# Reading a minibinder interface on ribosomal protein eL30

Target, large ribosomal subunit protein eL30 from Euryarchaeota: MVDVASLIRKAVETGEVILGSERTIKGLKNGKIKMVIVSNNCPNEVKEDIRHYCSISGAKFREFNGDNHRLGAACGKPFAVSVLGIVNPGESKILEEEVEMG

Starting binder, 64 residues: QYYAEDKMTAEQQIESNRKFIASFYGKSESEVTPELLIAVLRLAIREGDKERAEEVLAEFLAAQ

Here is the predicted structure of the unmutated complex.
Amino acid sequence: MVDVASLIRKAVETGEVILGSERTIKGLKNGKIKMVIVSNNCPNEVKEDIRHYCSISGAKFREFNGDNHRLGAACGKPFAVSVLGIVNPGESKILEEEVEMG
Amino acid sequence: QYYAEDKMTAEQQIESNRKFIASFYGKSESEVTPELLIAVLRLAIREGDKERAEEVLAEFLAAQ
Repeated sequence: MVDVASLIRKAVETGEVILGSERTIKGLKNGKIKMVIVSNNCPNEVKEDIRHYCSISGAKFREFNGDNHRLGAACGKPFAVSVLGIVNPGESKILEEEVEMG
Repeated sequence: QYYAEDKMTAEQQIESNRKFIASFYGKSESEVTPELLIAVLRLAIREGDKERAEEVLAEFLAAQ
């Protein structure tokens, strides 16, 4: 079974990933983001804003099966990440349709 | 079944950050010095959710 966290880490290491809700929304508005991933404890207001911008830009929306600290660790960061935007998956298969968040 | 809404206070966020930083670096919580916590929060300001990290850092500094 493919570990979603390892796919996220590969995207961070080999591609281009934006961390943080404000920066991700800016990237969505510029049409550069292919997928947004949110933590399971992302505030509902933020999540709904992200869904809105994803629907407009055509970006995929996924929810990570873990809290913001687990998502941060998946990115290789010692700080919490509630929202990230994948601009370029690099060598990661995170964008493939059969990948399940969890 | 309800998801817990993330309405943590800055104090709760500070405690959660300390525990996670300890785990991330393979350290005890006592080894997470104020200096390390501040360094991680400054990193979050540069690379992550700037406003949230600034709020947590400001609350931490006010409590010192």

The site centers on a target loop running from G76 to S82, where P78 and F79 offer a nonpolar surface beside the positively charged K77. It is flanked by target H69 and by the stretch from G20 to R23.

The binder's first helix meets H69 with S16 and F20, and P78 with F20, F24 and Y25. Its second helix sets V40, L43, A44 and E47 against F79. The end of that helix and the following loop hydrogen-bond to target R23 and S21.

Each design mutates the best binder so far, the incumbent, and is compared with it. All structures and effects on binding are computed predictions, presumably reasonable guesses, and none has been measured.

## 1. L43E

L43E, in the second helix, is predicted to be very harmful. Leucine lies against target P78 and F79. Glutamate keeps F79 and forms a salt bridge with target K77, but gives up P78, while the backbones of binder I45 and G48 lose their hydrogen bonds to target R23. The new charge pair apparently cannot repay the cost of placing a carboxylate on a nonpolar patch.

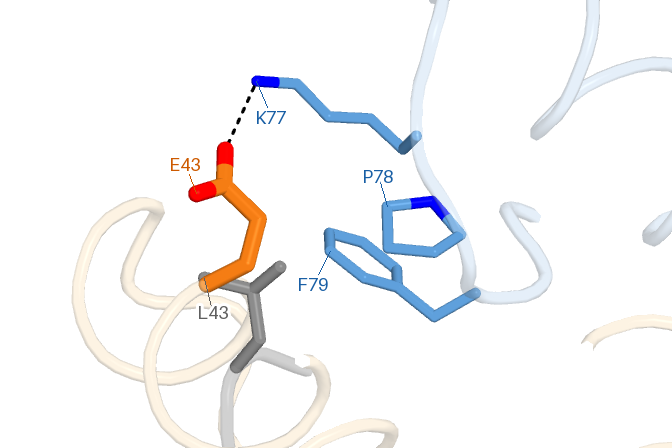
L43E near target K77, P78 and F79, with the old side chain in gray, the new one in orange and target residues in blue. These views use one predicted model apiece and draw its polar contacts as dashes; the description keeps to bonds found in a majority of the models.

## 2. F24Q

With F24Q, in the first helix, computed binding goes down sharply. The phenylalanine ring covers target G76, K77 and P78, whereas the glutamine variant has no reliable placement on the target. A flexible, polar side chain is probably a poor substitute for a flat nonpolar face.

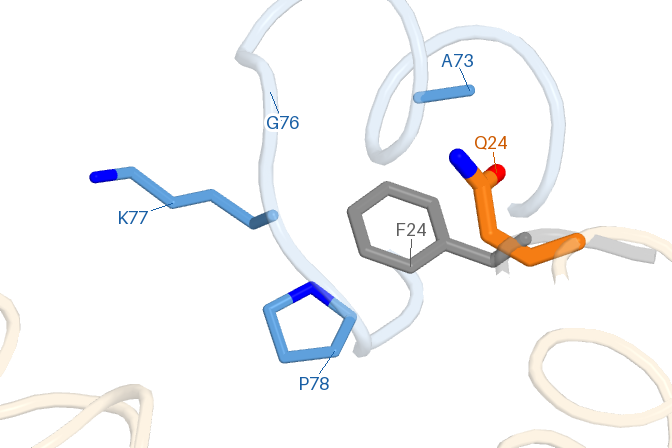
F24Q with target A73, G76, K77 and P78.

## 3. F24Y

F24Y makes the modelled interaction weaker. Tyrosine retains the ring's contacts, reaches target A73 and hydrogen-bonds to the backbone of target G76, so the contacts alone do not explain the decline. Perhaps the hydroxyl gives up more in leaving water than it recovers here.

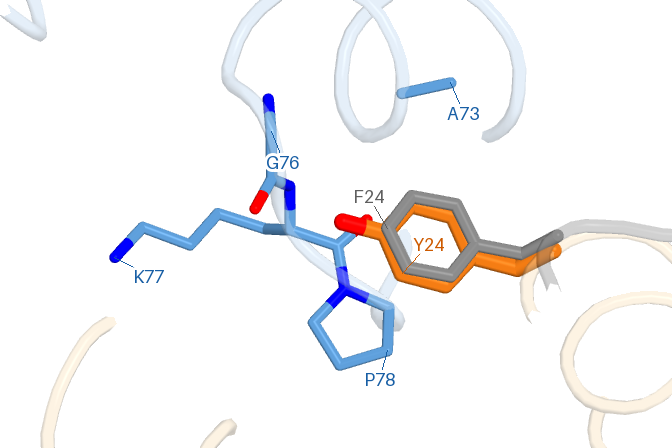
F24Y with target A73, G76, K77 and P78.

## 4. A44F

A44F, in the second helix, is predicted to destabilize the complex severely. Alanine's methyl group already touches target F79, and with phenylalanine the binding arrangement becomes uncertain. There is probably no room for a ring where the helix approaches the target so closely.

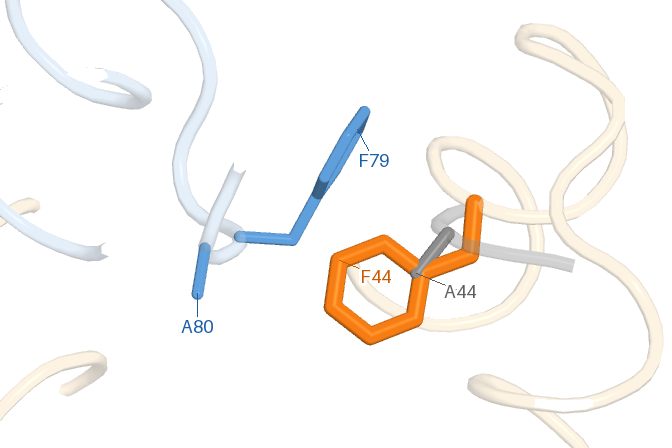
A44F laid onto the earlier design's pose, beside target F79 and A80.

## 5. D49Y

The loop mutant D49Y is expected to be a much weaker binder. Aspartate sits against target G20 and hydrogen-bonds to both the backbone and side chain of target S21. Tyrosine yields no dependable model of the complex, plausibly because a bulky ring cannot reproduce these short-range polar contacts.

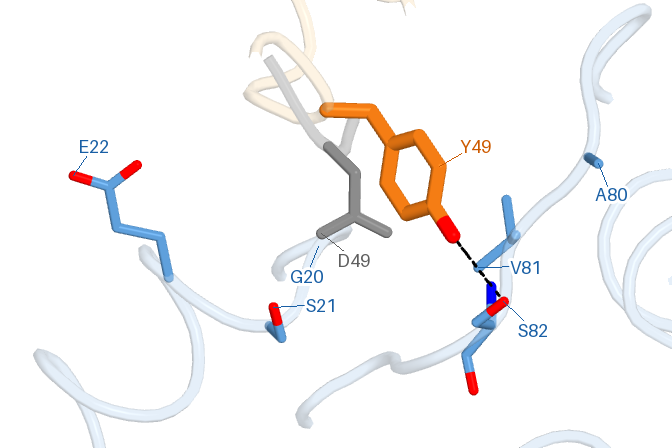
D49Y with target G20, S21, E22 and A80 to S82.

## 6. I21A

Computed binding falls steeply with I21A, in the first helix. Isoleucine only grazes target P78, yet the alanine variant cannot be placed with confidence. So small a contact hardly explains the result. Isoleucine may instead support the binder's own helical packing.

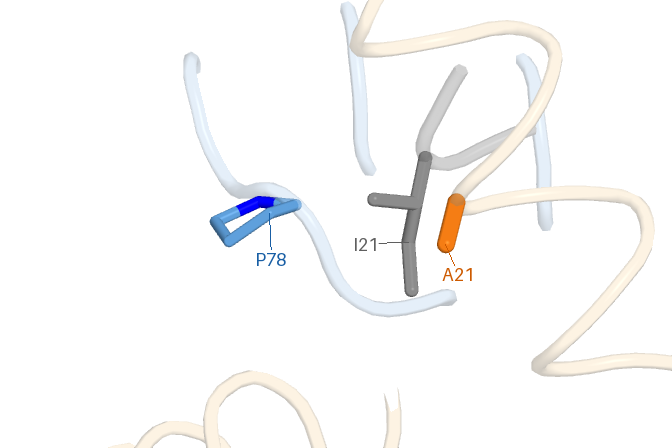
I21A beside target P78.

## 7. I21W

I21W is predicted to be strongly harmful. Tryptophan might extend the marginal contact with target P78, but no trustworthy complex emerges. Since both shrinking and enlarging this residue are costly, it likely fills a space of definite size, possibly within the binder itself.

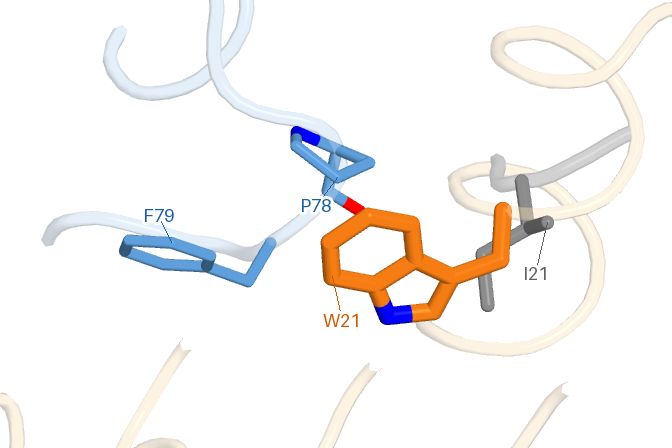
I21W laid onto the earlier design's pose, near target P78 and F79.

## 8. N17Y

N17Y, in the first helix, is predicted to stabilize the complex. Asparagine scarcely reaches target H69. Tyrosine rests against H69 and target F79, and hydrogen-bonds to the backbone of target A80. Its longer reach seems to fill an underused space, with a ring that suits the aromatic neighbors. This design becomes the incumbent.

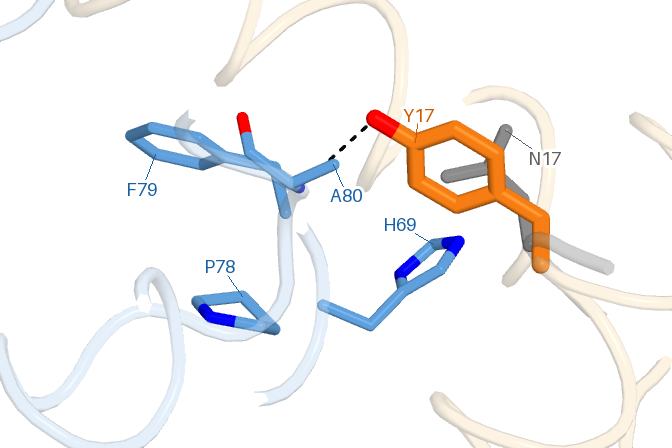
N17Y with target H69, P78, F79 and A80.

## 9. A44G

With A44G, the modelled interaction gets stronger. Removing the methyl group leaves only a faint contact with target F79, but binder D49 gains hydrogen bonds to the backbone and side chain of target S82, while coming near the like-charged target E22. Binder Y17 loses F79 and its bond to A80, and binder Y2 leaves target D67.

Glycine usually makes a helix less stable, but here it may let the binder settle into a better fit. The incumbent now carries N17Y and A44G.

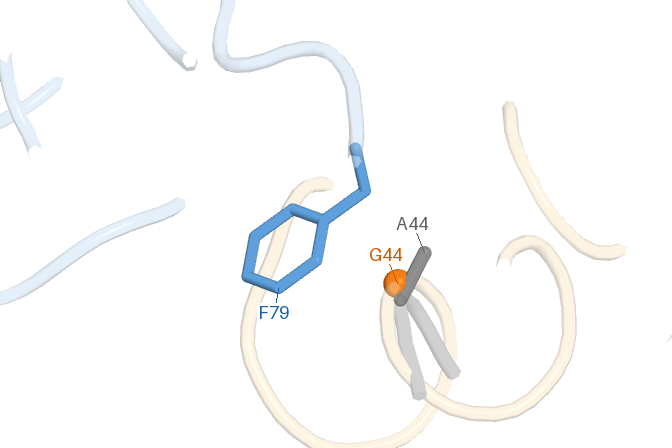
A44G beside target F79.

## 10. F24I

F24I is expected to give a far weaker binder. The ring's contacts with target G76, K77 and P78 give way to an uncertain arrangement. Isoleucine is nonpolar, but shorter and branched. Together with glutamine and the less damaging tyrosine, it suggests that this position needs a flat ring, preferably without a polar tip.

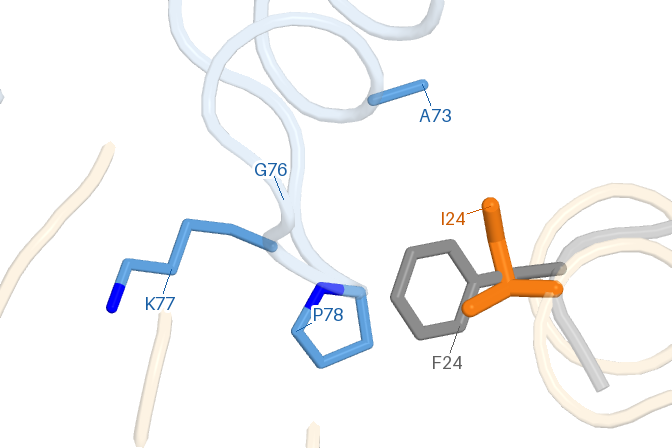
F24I with target A73, G76, K77 and P78.

## 11. G44L

G44L sends computed binding far down. Glycine just brushes target F79, and the leucine variant finds no convincing position on the target. The series now suggests a size limit: glycine is favored over alanine, while leucine and phenylalanine probably hold the two surfaces apart.

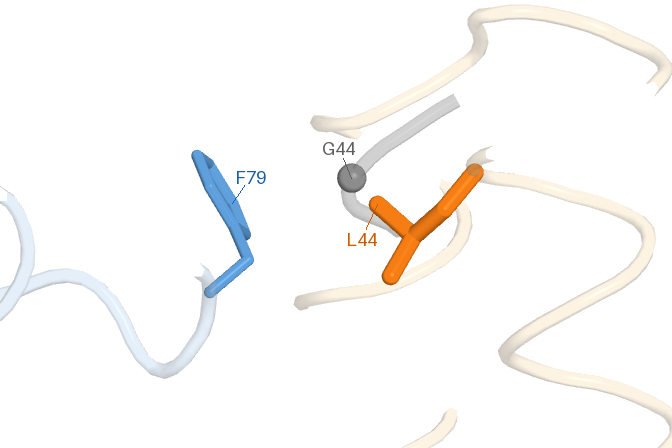
G44L beside target F79.

## 12. D49Q

D49Q is predicted to destabilize the complex greatly. In the incumbent, aspartate hydrogen-bonds to the backbone of target S21 and to both backbone and side chain of target S82. Glutamine loses these bonds and touches target F79 instead. Binder E47 also loses its salt bridge to target K77, and binder E51 its backbone bond to target E22.

Removing negative charge near E22 is evidently not enough. As with tyrosine, the likely problem is losing a short carboxylate that fits these hydrogen-bond donors.

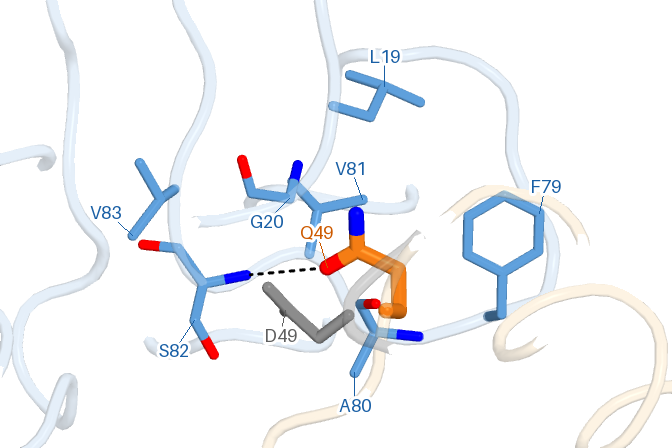
D49Q with target L19, G20 and F79 to V83.

## 13. G48W

The modelled interaction becomes much weaker with G48W. This loop glycine lightly touches target L19, G20, E22, R23 and F79, and with tryptophan the complex is no longer reliably modelled. Faint contacts on so many sides suggest a confined space. Glycine may also allow a backbone turn that other residues resist.

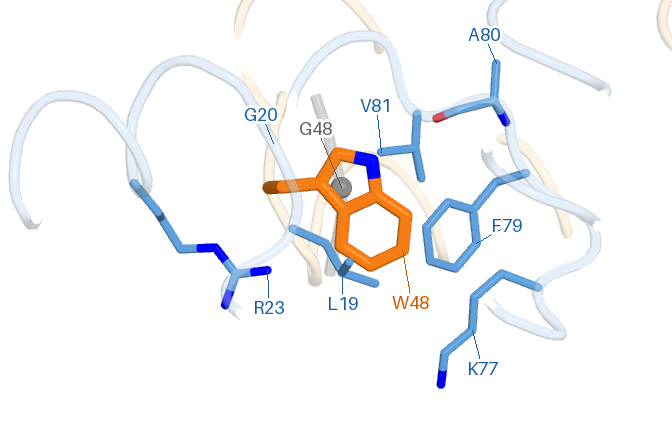
G48W laid onto the earlier design's pose, among target L19, G20, R23, K77 and F79.

## 14. F20N

F20N, in the first helix, is predicted to be helpful. In the incumbent, phenylalanine leans on target H69 and R70. Asparagine keeps H69, lets go of R70 and hydrogen-bonds to the backbone of target P78. Proline has no backbone NH, so the partner is presumably its carbonyl, which may be better served by an amide than by a ring. F20N joins N17Y and A44G in the incumbent.

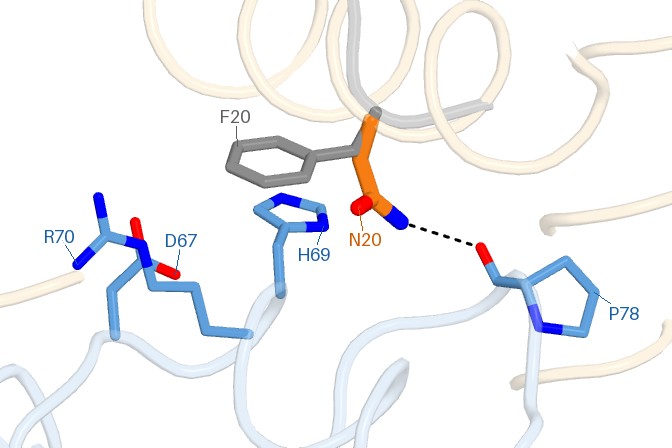
F20N with target D67, H69, R70 and P78.

## 15. E47R

E47R, at the end of the second helix, is predicted to be highly harmful. Glutamate forms a salt bridge with target K77, bonds through its backbone to target R23 and touches target F79. Arginine keeps only F79 and brings positive charge close to R23.

Elsewhere, binder E5 loses target N41, P43 and S82, while binder D49 gains bonds to target N68 and A80, and binder S16 presses against target H69. Charge reversal probably drives this unfavorable rearrangement.

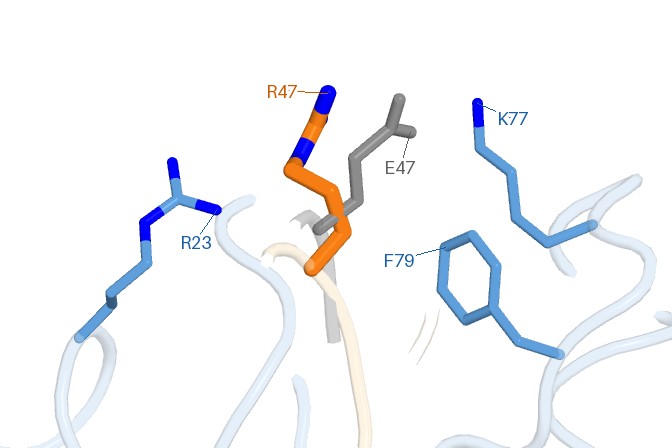
E47R with target R23, K77 and F79.

## 16. Y3N

Y3N is predicted to be harmless, with computed binding about the same. Tyrosine and asparagine alike only skim target N41, so this side chain in the binder's N-terminal loop seems to contribute little. The incumbent keeps Y3.

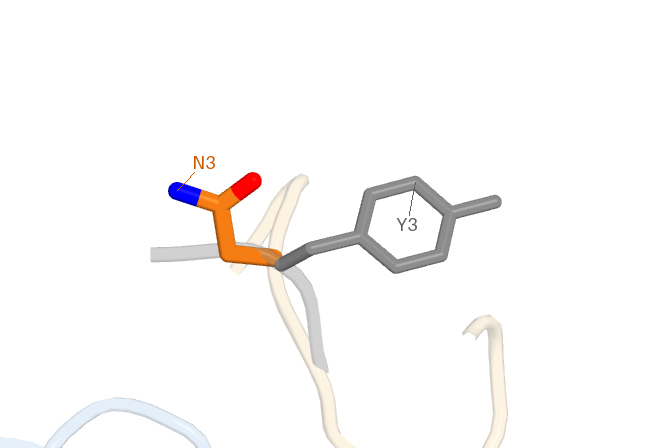
Y3N, with no target residue close enough to be drawn.

## 17. E47K

The E47K design is expected to be a much weaker binder. Lysine cannot replace glutamate's salt bridge with target K77, and the variant's position on the target is uncertain. The agreement with arginine suggests that positive charge is poorly tolerated between target K77 and R23.

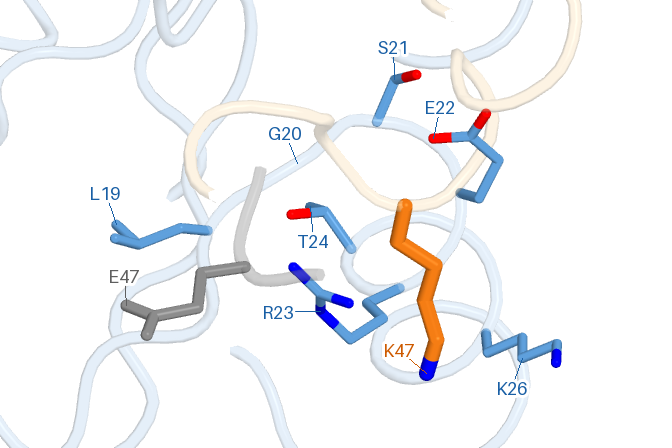
E47K laid onto the earlier design's pose, near target L19 to T24 and K26.

## 18. S16N

S16N, in the first helix, leaves the modelled interaction essentially unchanged. Serine's hydrogen bond to target H69 gives way to a glancing contact, while binder Y17 regains target F79. The changes may offset each other, or both may matter little. The incumbent keeps S16.

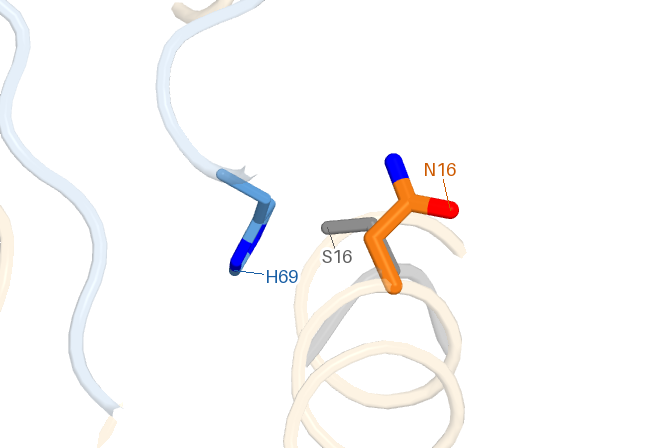
S16N beside target H69.

## What the target wants from a binder

The best design combines N17Y, A44G and F20N. Its interface is modelled with confidence, and it is predicted to bind much better than the starting design.

Final binder: QYYAEDKMTAEQQIESYRKNIASFYGKSESEVTPELLIAVLRLGIREGDKERAEEVLAEFLAAQ

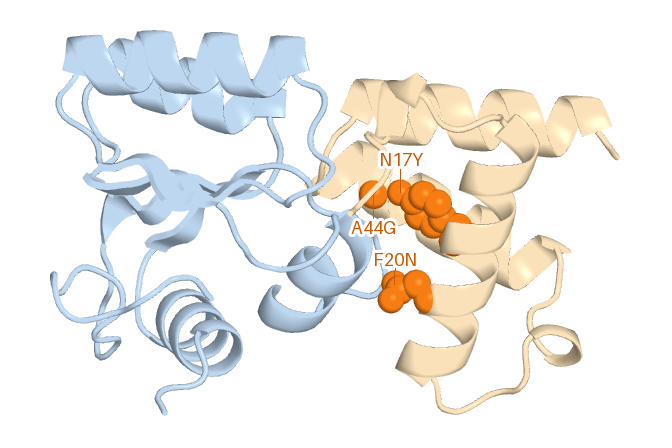
The whole final complex, with the target in pale blue, the binder in pale orange and the side chains that differ from the start as orange spheres.

The predictions favor nonpolar cover for target G76 to F79: phenylalanine at binder position 24 and leucine at 43, accompanied by the untested Y25 and V40. Binder I21 is best retained despite its slight contact. Beside target H69, they favor tyrosine at 17 and asparagine at 20, which also bonds to the target P78 backbone.

Close approach appears to need glycine at binder positions 44 and 48. The favored polar anchors are acidic: binder E47 pairs with target K77, and the short binder D49 hydrogen-bonds to target S21 and S82. Binder positions 3 and 16 each tolerate asparagine.

The predictions argue against bulk at 44, 48 or 49, positive charge at 47, glutamate at 43, and trading away the plain ring at 24 or the carboxylate at 49. An added hydrogen bond or salt bridge is no guarantee of better computed binding, so each must be weighed against what it displaces.